# Reading a nanobody interface with RimM

Target, the ribosome maturation factor RimM from Gammaproteobacteria: MSAEEYLSVGQISGVFGIKGWVKVFSYTDPRENILAYSPWCLRKNDQIREFKVLAGRRQGAAVVAELEDLDDRDAAMALMGSEILIRRQQLPEPADGEYYWTDLIGLRVVNQAAMELGVVDHLLETGANDVVVVSDGQQERLIPFLMGQTILKVDTEKGCILVDWDADF

Starting binder, a nanobody (VHH): QVQLVETGGGLVQPGGSLKLSCAASGSYFNNDRHGWYRQAPGKQRELVATMNVFYRTYSEDSVKGRFTISRDNAKNTVYLQMNSLKPEDTAVYYCNAIPVFIGREAYWGQGTQVTVSS

Backbone model:
């Protein structure tokens, strides 16, 4: 099975309680999103075993999870250090109007007057909206990422975002 | 922790070809959106080509049909095959990687010079 079929989402970092729950270090943001990617493929010593996630929650800075067929502490201890993998097809493809931030970075930004406003340099998370930071090499423009309002079309195949945004603004 | 190293740059005549490599060291190669960028003197760094975590690719119009991004997951390496090179392709070429799960910080290579001159 090729390495390209798996994504790494975390690592088993400990045991939790006496009923075989595990602590995990999650690479997802928020960290508890790892729980939504059932089943997990745990890799240790080049061996992979599949486990369904039955329950879980955030526990302080960690995430704890109950795995199917894992019901005692000694069995959970044997999984310490396992890499938590998911198959690529478990990663959700974005719905219409949703995008991974990584797919927006680098796109050209053009307004309705066909003026180039720059390229997406990065995104900012705010309390109200995500904001795309658009740079033309001289200035940065902060454009709220609001589909159907400021963002009219995201064309990842043409590498551009059409915005309702005045070049002077 | 993650390091990206570009190789394969150099001096080439117009119409020639080069293949750039970006070797990644780190445990999360398969998680990343990969990109190639270039910066010519006096210009803003510009995106050249990308490959996302779903293997969908994009190439900038000025290089479309001439440059192809690819990857070898077993070698943790991303490539840029550059064909039909023109003097305006002269630039420092950079690769980057942006993790899909926490994609707030890109990892960048140091760059490799490509010079196209007759």

Residues are numbered sequentially along each chain, without an antibody numbering scheme. All structures and outcomes here are computed, and none has been tested by experiment.

The site spans several stretches of RimM. The binder's CDR1 meets the target's N-terminal residues, Y27, and the backbone of T102 and I105. CDR2 lies against target L7, R88, L91 to P94, Y100, D103 and E157 to G159. CDR3 reaches target V9, T28, Y37, L91, Y100 to T102 and I105.

Each step is compared with the parent sequence, the best design so far. Substitutions are always in the binder and carry forward only when the variant is favored.

## Step 1: I102R

Q: What happens when an isoleucine in CDR3 becomes arginine?

A: I102R is favored by the calculation and enters the parent sequence. The isoleucine only grazes target Y27, T28 and D29, whereas the arginine rests against Y27. Its long side chain probably suits the aromatic ring well enough to offset the like charge of target R31 nearby. Elsewhere, binder F54 gains contact with target P92, and binder V53 loses contact with target L7.

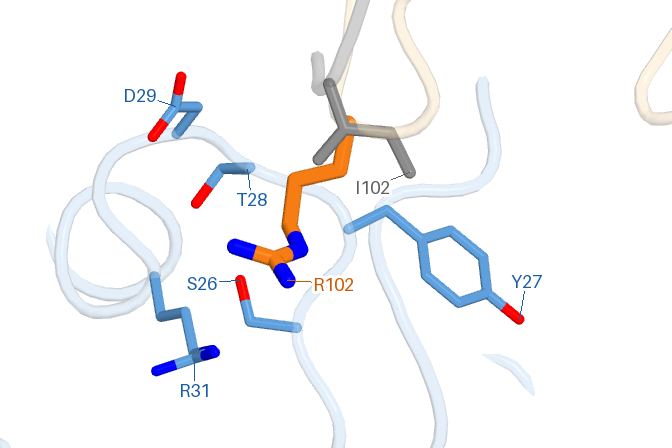
I102R beside target Y27, T28, D29 and R31, with the old side chain gray, the new one orange and target residues blue. In every panel, a dashed line is a polar contact in that particular model; the text goes by what most predictions agree on, which may be fewer bonds.

## Step 2: N31L

Q: How does leucine compare with asparagine at this CDR1 position?

A: The calculation strongly disfavors N31L. In the parent sequence, the asparagine hydrogen-bonds to the backbone of target S8, and with leucine the binder cannot be placed reliably. Leucine is similar in size but has no polar group, which suggests that this spot wants a hydrogen-bonding side chain.

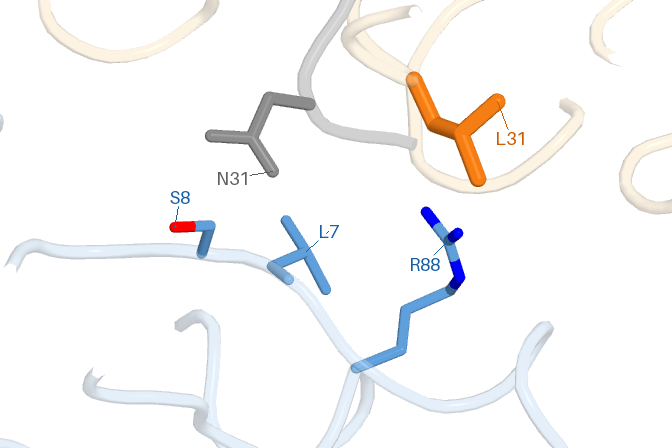
N31L laid onto the earlier design's pose, near target L7, S8 and R88.

## Step 3: V53I

Q: What does one extra carbon do at this CDR2 valine?

A: V53I is disfavored by the calculation. Both residues touch target L91 and hydrogen-bond through their backbone to target R88, so the contacts do not explain the result. A tight space that suits the smaller valine is one possibility.

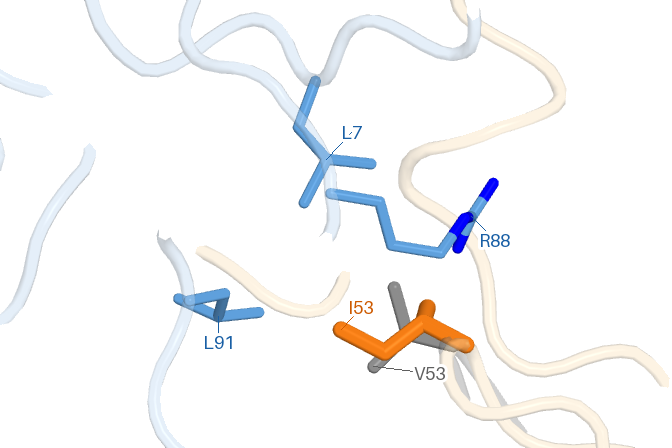
V53I with target L7, R88 and L91.

## Step 4: R33H

Q: What follows when histidine replaces the arginine in CDR1?

A: R33H is heavily disfavored. The arginine lies against target T102 and hydrogen-bonds to the backbone of T102 and I105, while the histidine variant yields no dependable binding geometry. Histidine can donate hydrogen bonds, but it is shorter and mostly uncharged, and it probably cannot reach the same backbone oxygens.

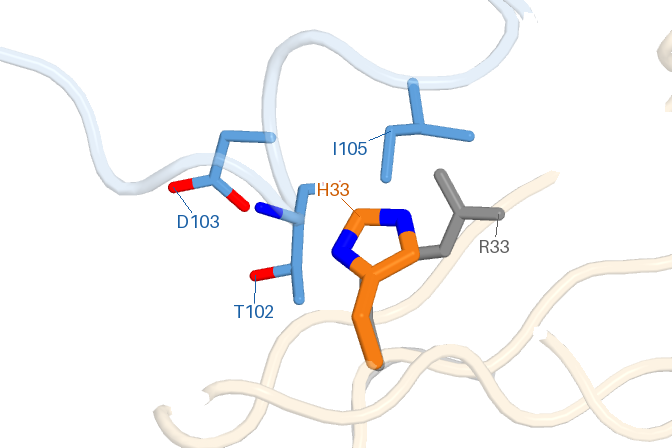
R33H overlaid on the earlier design's pose, beside target T102, D103 and I105.

## Step 5: Y28V

Q: How does the design respond to valine in place of a CDR1 tyrosine?

A: The calculation disfavors Y28V by a wide margin. The tyrosine sits against target S8 and Y27 and hydrogen-bonds to Y27. Valine loses these contacts and merely brushes target R43 and E83. With neither a ring nor a hydroxyl, it seems unable to cover the same surface.

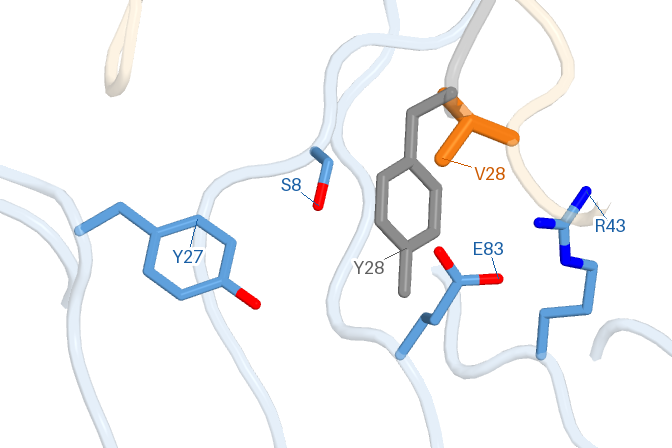
Y28V with target S8, Y27, R43 and E83.

## Step 6: V53E

Q: What does an acidic side chain do at binder position 53?

A: V53E is strongly disfavored by the calculation. The valine's contact with target L91 and backbone bond to target R88 give way to an uncertain placement of the whole binder. Although R88 might seem a partner for glutamate, burying a charge beside L91 is likely costly. Together with V53I, this suggests a position best filled by something small and nonpolar.

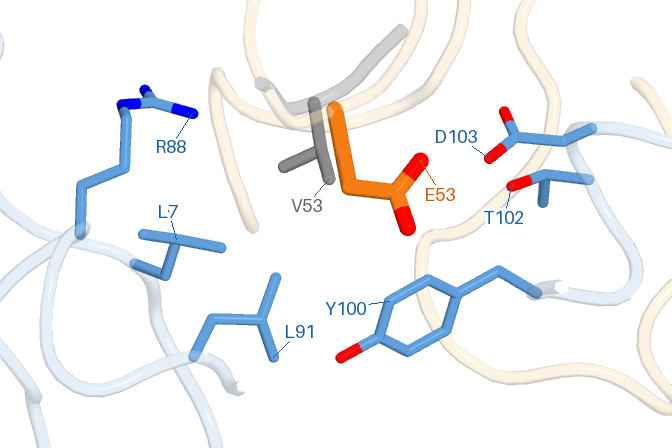
V53E laid onto the earlier design's pose, among target L7, R88, L91, Y100 and D103.

## Step 7: N30S and G103A

Q: What comes of pairing a serine in CDR1 with an alanine in CDR3?

A: N30S with G103A is favored by the calculation, and both join R102 in the parent sequence. Binder N30 hydrogen-bonds to the backbone of target Y6 and, through its own backbone, to target R88. Serine gives up those bonds and only skims target Y6, L7 and S8. In CDR3, the glycine has no lasting contact, but alanine's methyl group meets target W101.

Neighbors adjust too. Binder N31 trades its bond to target S8 for contact with target E5 and a backbone-to-backbone hydrogen bond with target Y6. Binder V53 regains target L7, and binder R71 no longer sits near the like charge of target R88. The benefit could come from the new methyl group, the resettled CDR1 or both, since neither substitution is tested alone.

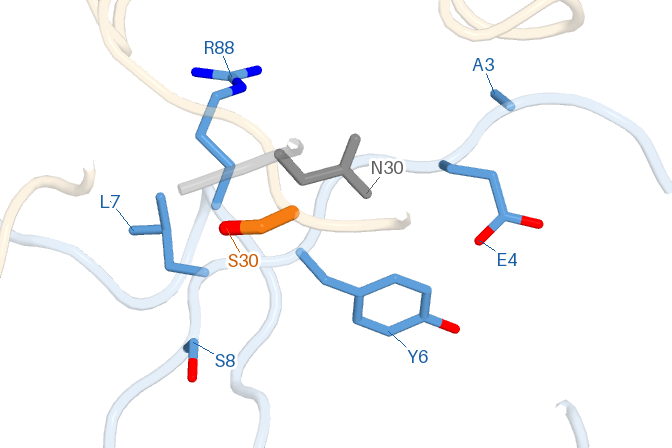
N30S with target A3, E4, Y6, L7, S8 and R88.

## Step 8: R33A

Q: What is the effect of trimming binder R33 to alanine?

A: The calculation comes out firmly against R33A. Alanine has nothing with which to replace the arginine's bonds to the backbone of target T102 and I105, and the modelled complex becomes unreliable. A methyl group is unlikely to clash, so the loss of those interactions is the probable cause.

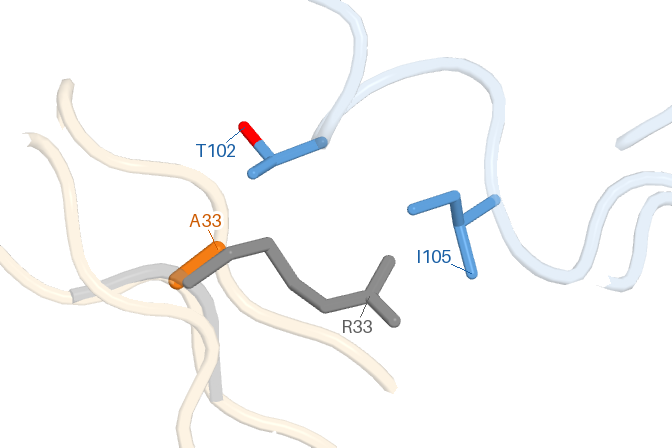
R33A superposed on the earlier design's pose, near target T102 and I105.

## Step 9: R33L

Q: How does leucine fare at the same position?

A: R33L is also strongly disfavored. Leucine might imitate the arginine's nonpolar contact with target T102, but it cannot donate side-chain hydrogen bonds, and no trustworthy arrangement emerges. Hydrophobic bulk alone appears insufficient here.

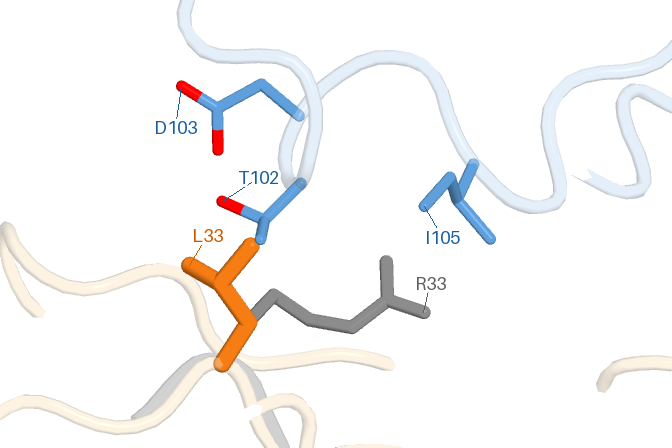
R33L laid onto the earlier design's pose, beside target T102, D103 and I105.

## Step 10: I98H

Q: What happens with histidine near the start of CDR3?

A: I98H is sharply disfavored by the calculation. The isoleucine nestles against target T102 and I105, the residues that binder R33 also engages. With histidine, the binder's position is left in doubt. A flat, polar ring is probably a poor match for a surface that accommodates a branched hydrocarbon.

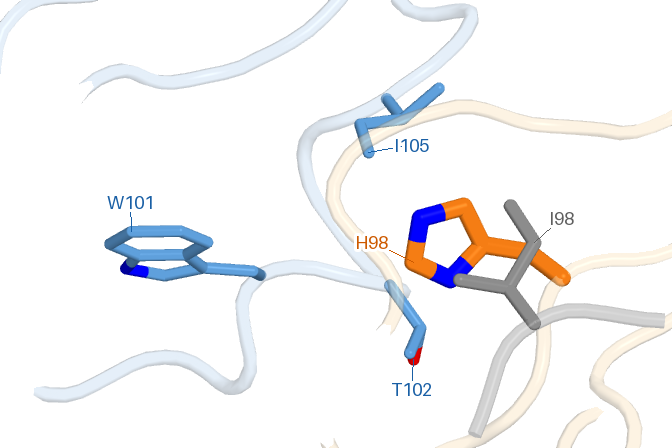
I98H with target W101, T102 and I105.

## Step 11: S30D and A103L

Q: What results from aspartate at binder position 30 together with leucine at 103?

A: The calculation strongly disfavors S30D with A103L. Like the serine, the aspartate makes only glancing contacts, now with target Y6, L7 and R88. The leucine loses the alanine's contact with target W101 and finds no steady replacement. New contacts, from binder N31 to target L7 and binder N52 to target D103, do not rescue the design. Leucine may be too large, or aspartate may be unwelcome near the target's acidic N-terminus, but the pair cannot separate these effects.

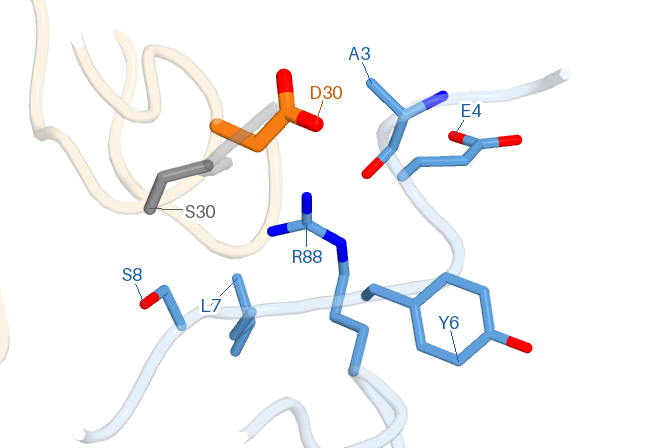
S30D with target A3, E4, Y6, L7, S8 and R88.

## Step 12: P99V and V100E

Q: How do these adjacent CDR3 substitutions affect the design?

A: Together, P99V and V100E are heavily disfavored. In the parent sequence, the proline lightly touches target T102 and the valine leans on target Y100, while the variant has no convincing docked position. Removing proline may loosen the loop, and glutamate puts a charge where a nonpolar group meets a ring. Either could be responsible.

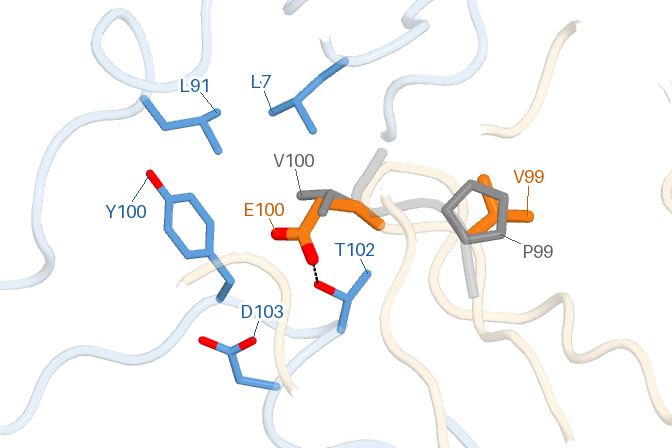
P99V and V100E with target L7, L91, Y100, T102 and D103.

## Step 13: R33Y

Q: What does a large aromatic residue do at binder position 33?

A: R33Y is disfavored by a large margin, and the calculation cannot settle where the binder sits. Tyrosine offers length and a hydroxyl, but its rigid ring probably cannot bring a donor to the backbone of both target T102 and I105, as the flexible arginine does.

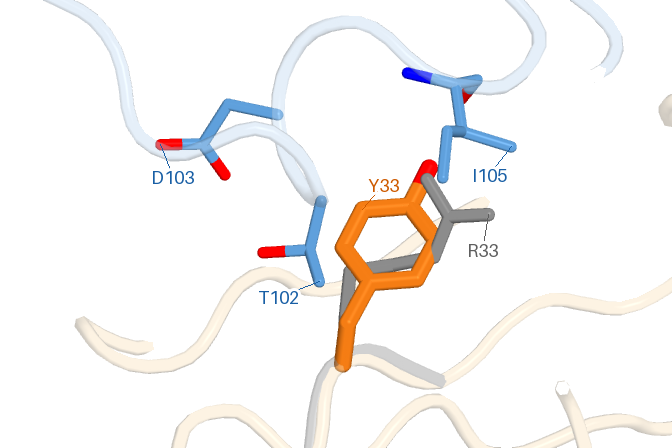
R33Y overlaid on the earlier design's pose, near target T102, D103 and I105.

## Step 14: R33I and R104V

Q: What happens when arginines in CDR1 and CDR3 both become branched, nonpolar residues?

A: The calculation strongly disfavors R33I with R104V, and the predicted placement is unreliable. Isoleucine cannot make binder R33's hydrogen bonds to target T102 and I105. Binder R104, by contrast, only grazes target L123 and L124 in the parent sequence. The earlier results at position 33 suggest that R33I could account for the outcome, leaving the effect of R104V unknown.

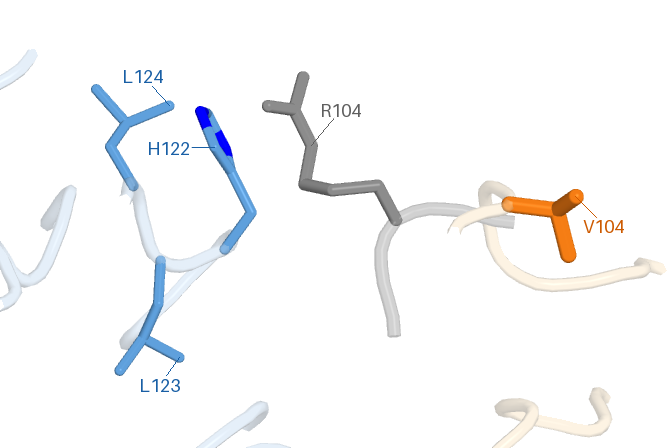
R104V laid onto the earlier design's pose, beside target H122, L123 and L124.

## Step 15: R33N and R102I

Q: How does asparagine at binder position 33 fare alongside a return to isoleucine at 102?

A: R33N with R102I is strongly disfavored by the calculation, with no well-defined complex. Asparagine is polar but probably too short for the arginine's bonds to target T102 and I105. R102I also removes the arginine that rests on target Y27. Since the starting design docks with I102, R33N is the likelier main cause, though it is not tested alone.

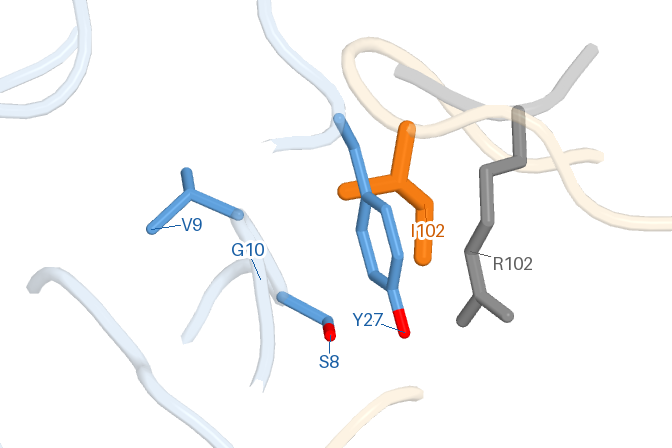
R102I superposed on the earlier design's pose, near target S8, V9, G10 and Y27.

## Step 16: F54L

Q: What follows when leucine replaces the phenylalanine in CDR2?

A: F54L is heavily disfavored. The phenylalanine spreads across target L91, P92, E93, P94 and Y100, and without it the binder's location becomes uncertain. Leucine is also hydrophobic, so the patch seems to need the breadth of a flat ring, which pairs well with prolines and tyrosine.

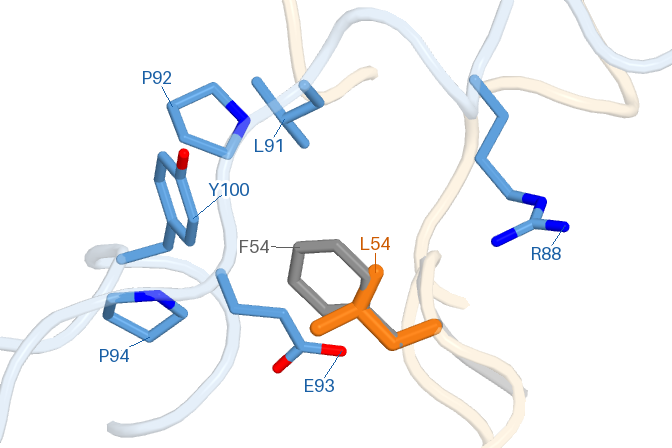
F54L with target R88, L91, P92, E93, P94 and Y100.

## The resulting design

The best design is the parent sequence from step 7, carrying N30S, I102R and G103A. The calculation favors it strongly over the start, and its predicted interface is confident.

Final binder: QVQLVETGGGLVQPGGSLKLSCAASGSYFSNDRHGWYRQAPGKQRELVATMNVFYRTYSEDSVKGRFTISRDNAKNTVYLQMNSLKPEDTAVYYCNAIPVFRAREAYWGQGTQVTVSS

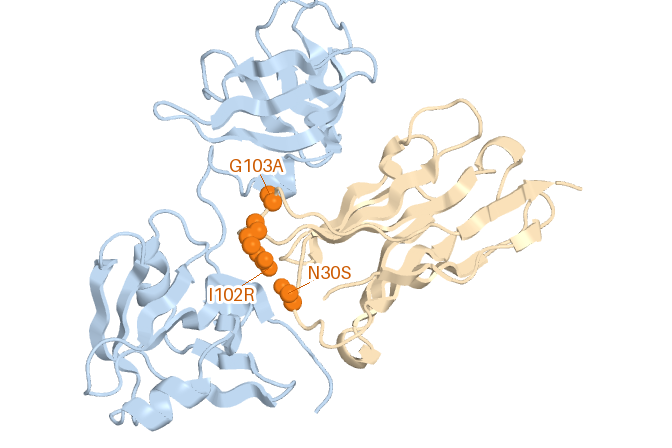
The whole final complex, with the target pale blue, the binder pale orange and side chains that differ from the start as orange spheres.

## What RimM wants from a binder

The predictions favor arginine at binder position 33, bonded to the backbone of target T102 and I105, with I98 against the same residues. Every variant lacking R33 is strongly disfavored. On the patch around target L91, they favor a broad aromatic ring at 54 and a compact valine at 53. Binder F101 on target V9, Y27, T28, Y37 and L91, N52 bonded to target D103, R56 paired with target E93, and Y58 on target E157 to G159 also contribute to the modelled interface, but are never varied.

In CDR1, the predictions favor asparagine over leucine at 31 and tyrosine over valine at 28, although Y28 is not among the final model's main contacts. In CDR3, they favor arginine at 102 against target Y27. Serine at 30 and alanine at 103, the latter against target W101, are supported as a pair.

The changes to avoid, by these predictions, are replacing R33, shrinking F54, adding bulk or charge at 53, and putting a polar ring at 98. P99V with V100E and S30D with A103L are disfavored as combinations.